The target is a DUF5085 family protein from Erysipelothrix sp.

Target sequence: MAYKVELLENKPIYVASMKMTIPDYSAALAIRAVKTMENELKRHDINFIEPNYNFAIAHDSEHRIELIDVEVVVAVDKMGNDTNMIHFTQLPESQDIIRVTADVFEDVHIGLAEWMHDNDYEADGILRAVIHEGDTFIYDCPIKVSED

Starting minibinder sequence: MSSSSDKRKRKFAIRMIRRFLDRFGDDLSPSDRAELEEMLAALEDGTADPADGFRVLSRYMKELFGIPLVF

Here is the predicted structure of the unmutated complex.
Amino acid sequence: MAYKVELLENKPIYVASMKMTIPDYSAALAIRAVKTMENELKRHDINFIEPNYNFAIAHDSEHRIELIDVEVVVAVDKMGNDTNMIHFTQLPESQDIIRVTADVFEDVHIGLAEWMHDNDYEADGILRAVIHEGDTFIYDCPIKVSED
Amino acid sequence: MSSSSDKRKRKFAIRMIRRFLDRFGDDLSPSDRAELEEMLAALEDGTADPADGFRVLSRYMKELFGIPLVF
Repeated sequence: MAYKVELLENKPIYVASMKMTIPDYSAALAIRAVKTMENELKRHDINFIEPNYNFAIAHDSEHRIELIDVEVVVAVDKMGNDTNMIHFTQLPESQDIIRVTADVFEDVHIGLAEWMHDNDYEADGILRAVIHEGDTFIYDCPIKVSED
Repeated sequence: MSSSSDKRKRKFAIRMIRRFLDRFGDDLSPSDRAELEEMLAALEDGTADPADGFRVLSRYMKELFGIPLVF
């Protein structure tokens, strides 16, 4: 197997997020966005949780094939007040979530689909592309038991 | 000009569709399997854009597993 799957511990997590519309996604861009959010949040005495949990999600851009709508999400130690740039909410704690890790991009996507198919699960939320400084691909997916 | 990027994306789309067909091809209807096989052939001979390949594959991934391709 060229991928690893693990179940994550569920717990309530406060998150801050920032939406952007960009022509292309890259790990470098995502890391810079996280650092920008960290600097802004620290000005308001809000810190990232330990260990860090930061991810990107893709939203549908039905009328723009050259641009993607991305939301960069960072887990924080407390709720803050929304600004024009940063939105605060809480991740749901009641979902089962799996993490798929692989060294090659196609292995993380095919591995997620393969594992869910083989174990009779389907997605129950938006796929999370974990932002980290390593060379591996880490994706977190909320899941539920397939009804078929 | 993004021709080198397009060549890389084409190679990647081909690998993804081949692996999907190898693993899940028997779970598809004959017509759905044929659509993916036709897209694969078109990517390999250069007549289809990589974006079309990703779009078709993402549709089947979403329909079967609820997980579209991202990033």

Every structure and every effect on binding described here comes from computation, not experiment.

The starting design has no reliably modelled position on the target, so its loop residue Pro68 has no contacts to go by. What does P68Q do?

Prediction: A gain, and this design becomes the reference, the one to beat. Gln68 hydrogen-bonds to the backbone of target Ala58, probably helping to anchor the binder's tail.

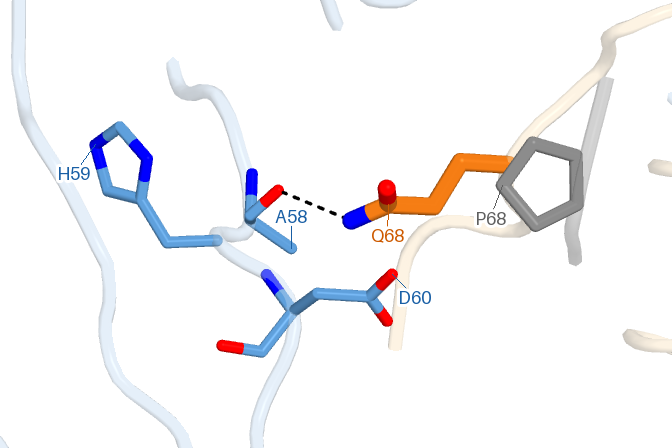
P68Q near target Ala58, His59 and Asp60, with the old side chain gray, the new one orange and target residues blue. Here and below, any dashes link polar atoms that lie close in one sampled model; some don't hold up in repeat predictions, and the text doesn't count them.

Binder Lys9, in helix 1, forms a salt bridge with target Asp24, while Val70, in the tail, touches target Leu127 and Tyr139. How do K9M and V70F fare together?

Prediction: The pair outperforms the reference in silico, and both are kept. Met9 finds no steady partner, but Phe70 nestles among target Tyr25, Ala56, Ala58, Ala129 and Tyr139, its backbone hydrogen-bonding to His109 and Tyr139. Binder Phe71 gives up target Tyr25. Better filling of a hydrophobic pocket is a plausible reason, though neither change is tested alone.

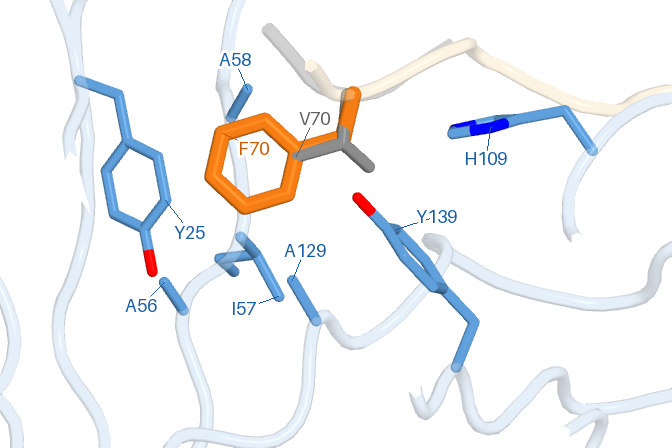
V70F among target Tyr25, Ala56, Ile57, Ala58, His109, Ala129 and Tyr139.

Met16, in binder helix 1, lies against target Phe105, Glu106, His109 and Ile110. What follows from M16K?

Prediction: A large loss, and Met16 stays. The binder can no longer be placed with confidence, probably because burying a charge on this largely nonpolar patch is costly.

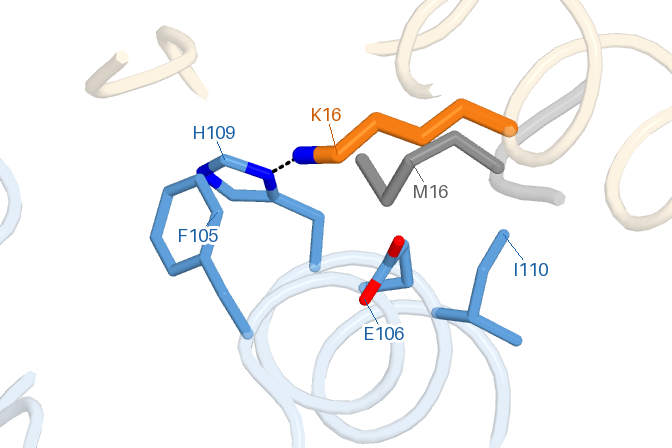
M16K beside target Phe105, Glu106, His109 and Ile110.

Its neighbour on the binder, Arg15, touches target Glu106 and forms a salt bridge with it. What if R15E reverses the charge?

Prediction: The change is predicted to be harmful and is dropped. Glu15 still touches Glu106, but like charges now meet, the likely cause. Elsewhere, binder Asp27 gains a hydrogen bond to target His117, and binder Met61 leaves target Ile110.

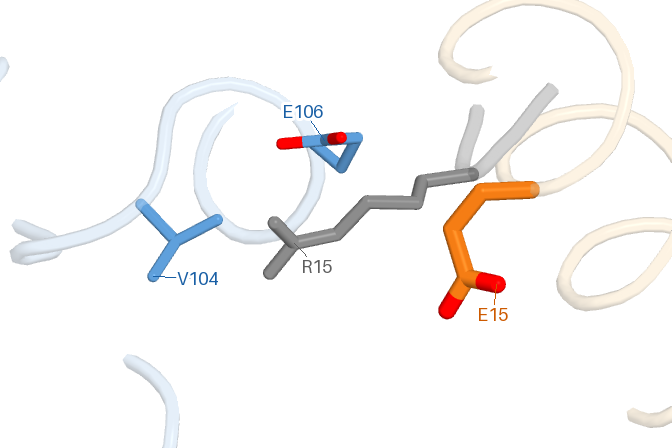
R15E near target Val104 and Glu106.

Phe54, in binder helix 3, rests against target Phe105. How does F54L compare?

Prediction: It underperforms in silico, so Phe54 remains. Leu54 makes no lasting target contact, suggesting that it lacks the ring's reach. Binder Phe12 picks up target Glu106, but binder Met16 and Met61 lose target Phe105 and Ile110, respectively.

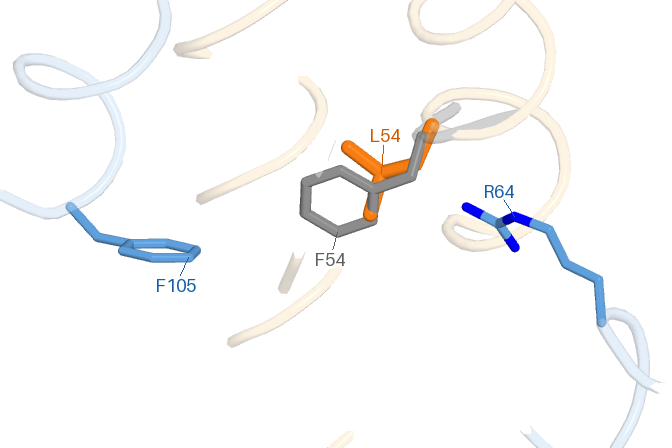
F54L near target Arg64 and Phe105.

Binder Met16 covers the target patch around His109 and Ile110, whereas Arg55, in helix 3, has no steady partner. What happens when M16K comes with R55K?

Prediction: This step is predicted to be strongly deleterious, and neither change is kept. No dependable bound arrangement emerges. M16K alone does the same, so it probably accounts for the loss.

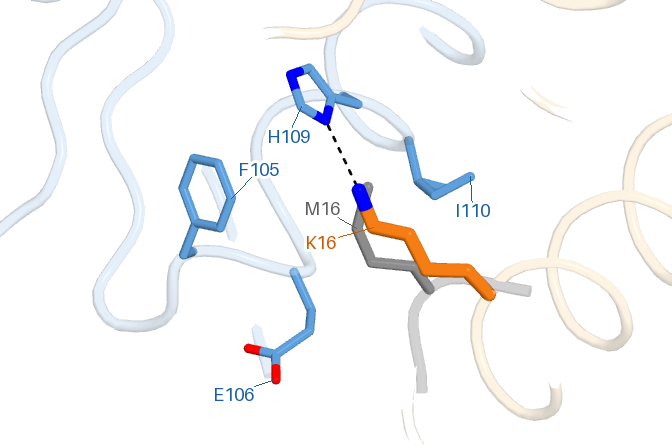
M16K with target Phe105, Glu106, His109 and Ile110.

Phe24, in binder helix 1, sits against target Ala113, Glu114 and His117. What comes of trading its ring for a flexible chain with F24M?

Prediction: A loss, leaving the reference as it is. Met24 holds Glu114 and His117 but not Ala113, perhaps because it is narrower than the ring. Binder Arg23 loses its salt bridge to target Asp118 and meets Ile110, binder Asp27 meets target His117, and binder Arg19 leaves target Met1.

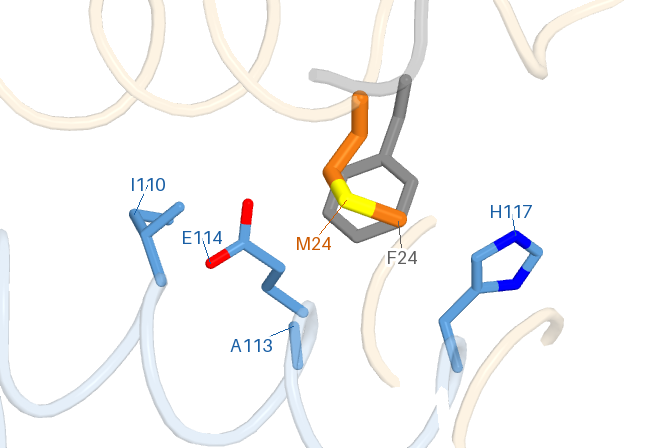
F24M beside target Ile110, Ala113, Glu114 and His117.

In the binder's tail, Gln68 bonds to the backbone of target Ala58, and Phe70 occupies the target pocket that includes Tyr25 and Tyr139. What do Q68M and F70Y do together?

Prediction: They underperform by a wide margin in silico and are discarded. The binder's placement becomes uncertain. Methionine lacks glutamine's hydrogen-bonding amide, and tyrosine brings a hydroxyl to a mostly nonpolar pocket; either or both could be responsible.

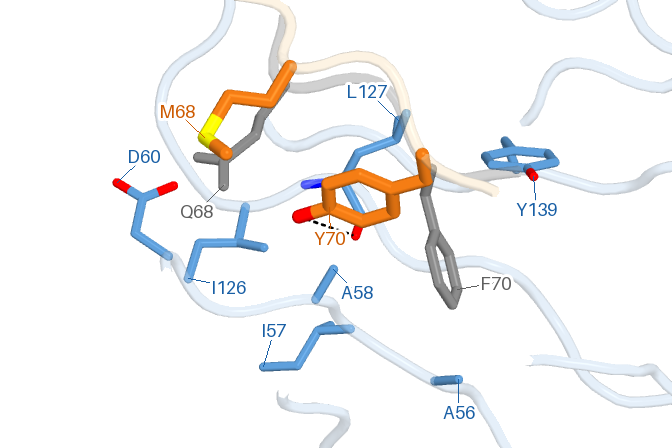
Q68M and F70Y near target Ala56, Ala58, Asp60, Leu127 and Tyr139.

Arg19, in binder helix 1, touches target Met1 and Ile110 and pairs with the charge of Asp107. Does R19K make a difference?

Prediction: The change is predicted to be beneficial and joins the reference. Lys19 preserves those contacts and adds packing against target Glu106. Its slimmer tip may fit this acidic stretch better.

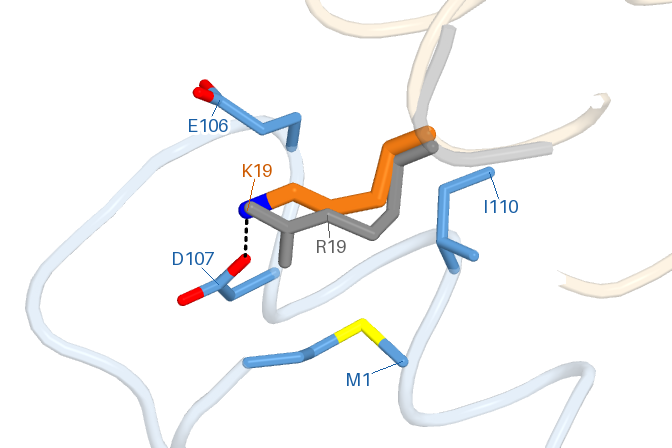
R19K among target Met1, Glu106, Asp107 and Ile110.

Binder Arg23, in helix 1, forms salt bridges with target Glu114 and Asp118. Binder Phe65, in helix 3, touches target Ala113 and His117 and shares a backbone hydrogen bond with Ala123. Where do R23H and F65T lead?

Prediction: To a large loss, so both are dropped. His23 touches target Met1 and hydrogen-bonds to Glu114, but the salt bridges are gone. Thr65 keeps Ala113 and the backbone bond while losing His117. Lost charge pairing and lost aromatic packing may both contribute.

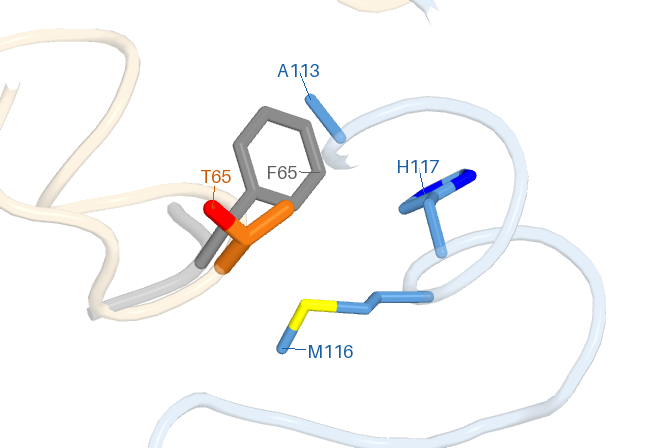
F65T beside target Ala113, Met116 and His117.

Suppose binder Phe65, lying against target Ala113 and His117, acquires a hydroxyl instead. What is the effect of F65Y?

Prediction: It is predicted to be neutral, and Phe65 stays. Tyr65 retains the old contacts, reaches target Met116 and hydrogen-bonds to His117. The cost of taking water away from the hydroxyl may offset these additions.

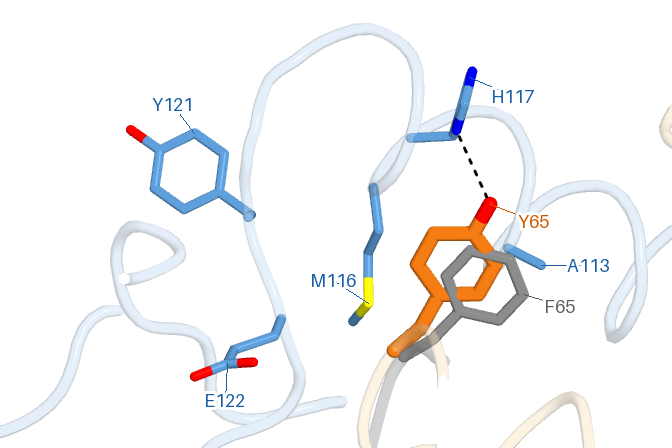
F65Y near target Ala113, Met116, His117, Tyr121 and Glu122.

Ser5, early in binder helix 1, has no persistent contact with the target. How does S5K turn out?

Prediction: It outperforms the reference in silico and is carried forward. Lys5 hydrogen-bonds to the backbones of target Pro23 and Ile65 and lies against Asp24, although binder Lys19 lets go of target Met1. The longer side chain seems to tether target loops that serine cannot reach.

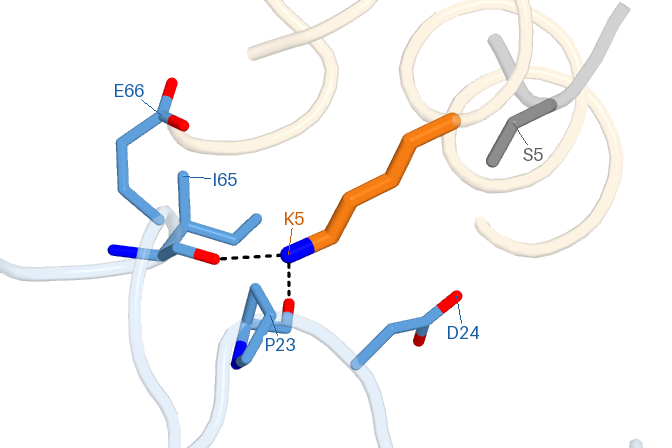
S5K among target Pro23, Asp24, Ile65 and Glu66.

With Lys5 in place, binder Phe65 still touches target Ala113 and His117. What does F65Y do in this setting?

Prediction: It brings no appreciable gain or loss and is not adopted. Tyr65 again adds target Met116 and a hydrogen bond to His117, a reminder that extra contacts need not improve predicted binding.

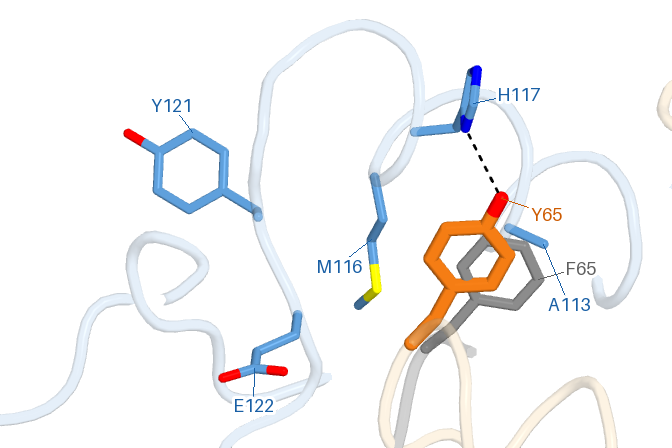
F65Y with target Ala113, Met116, His117, Tyr121 and Glu122.

Arg18 sits in binder helix 1 without a regular target partner. What about reversing its charge with R18E?

Prediction: The change is predicted to be harmless, though the reference keeps Arg18. Glu18 does not engage the target either, which probably explains why this reversal is tolerated where R15E is not.

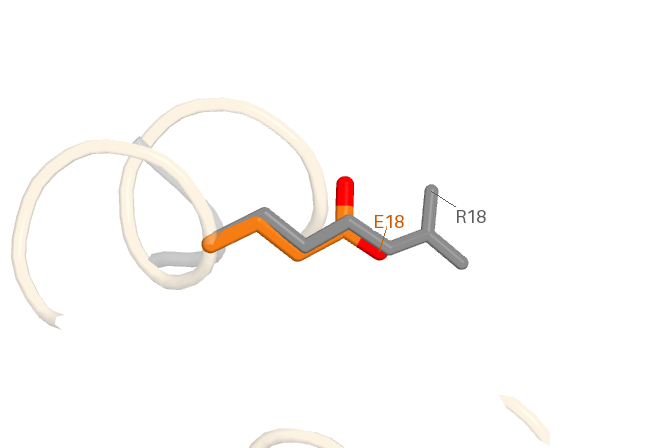
R18E, with no target residue close enough to be drawn.

Arg8, also in binder helix 1, forms a salt bridge with target Asp24. How does the design respond to R8L?

Prediction: With a loss, so Arg8 is retained. Leu8 has no stable target contact. Binder Lys5 loses its bonds to target Pro23 and Ile65, and binder Ala51 leaves Ile65, although binder Arg15 gains a salt bridge to target Glu106. Arg8 may steady this whole end of the interface.

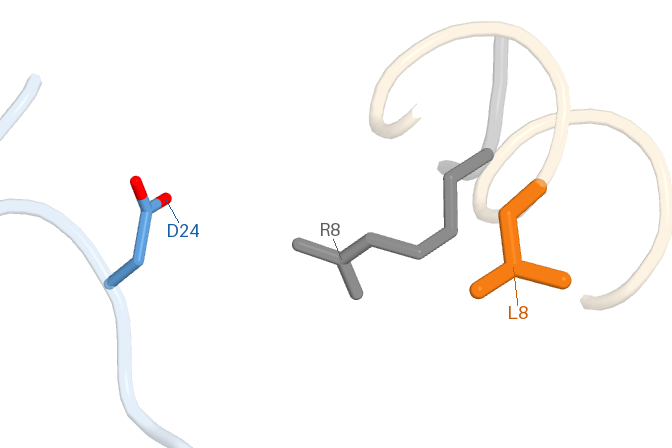
R8L beside target Asp24.

Phe71, at the tip of the binder's tail, leans on target Phe105. What does F71L bring?

Prediction: It is predicted to be neutral, and Phe71 stays. Leu71 only grazes target Ile68 and Phe105, suggesting that a ring matters little here.

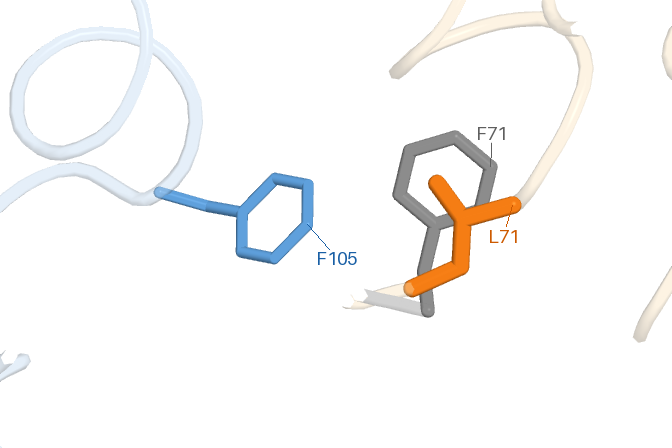
F71L beside target Phe105.

The best design combines P68Q, K9M, V70F, R19K and S5K. It far outperforms the start in silico, and its interface is modelled with confidence.

Final sequence: MSSSKDKRMRKFAIRMIRKFLDRFGDDLSPSDRAELEEMLAALEDGTADPADGFRVLSRYMKELFGIQLFF

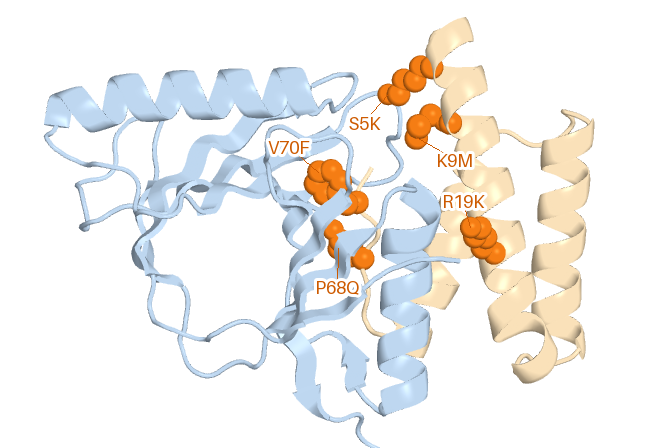
The whole final complex, with the target pale blue, the binder pale orange and side chains that differ from the start as orange spheres.

What, then, does this target want from a binder? The predictions favor hydrophobic cover along the target helix from Phe105 to His117, supplied by binder Met16, Phe20, Phe24, Met61, Phe65 and Ile67. Phenylalanine is preferred to methionine at binder position 24 and to leucine at 54, while 65 accepts phenylalanine or tyrosine. In the tail, they favor Gln68 bonding to the target backbone and Phe70 filling the pocket by target Tyr25 and Tyr139, although Phe70 is never tested alone.

Around this core, they favor positive side chains on the binder: Lys5 and Arg8 near target Asp24, Arg15 and Lys19 near target Glu106 and Asp107, and probably Arg23 near target Glu114 and Asp118. They disfavor lysine at binder position 16, glutamate at 15, leucine at 8, and the pairs Q68M with F70Y and R23H with F65T. Binder positions 18 and 71 appear to leave room for variation.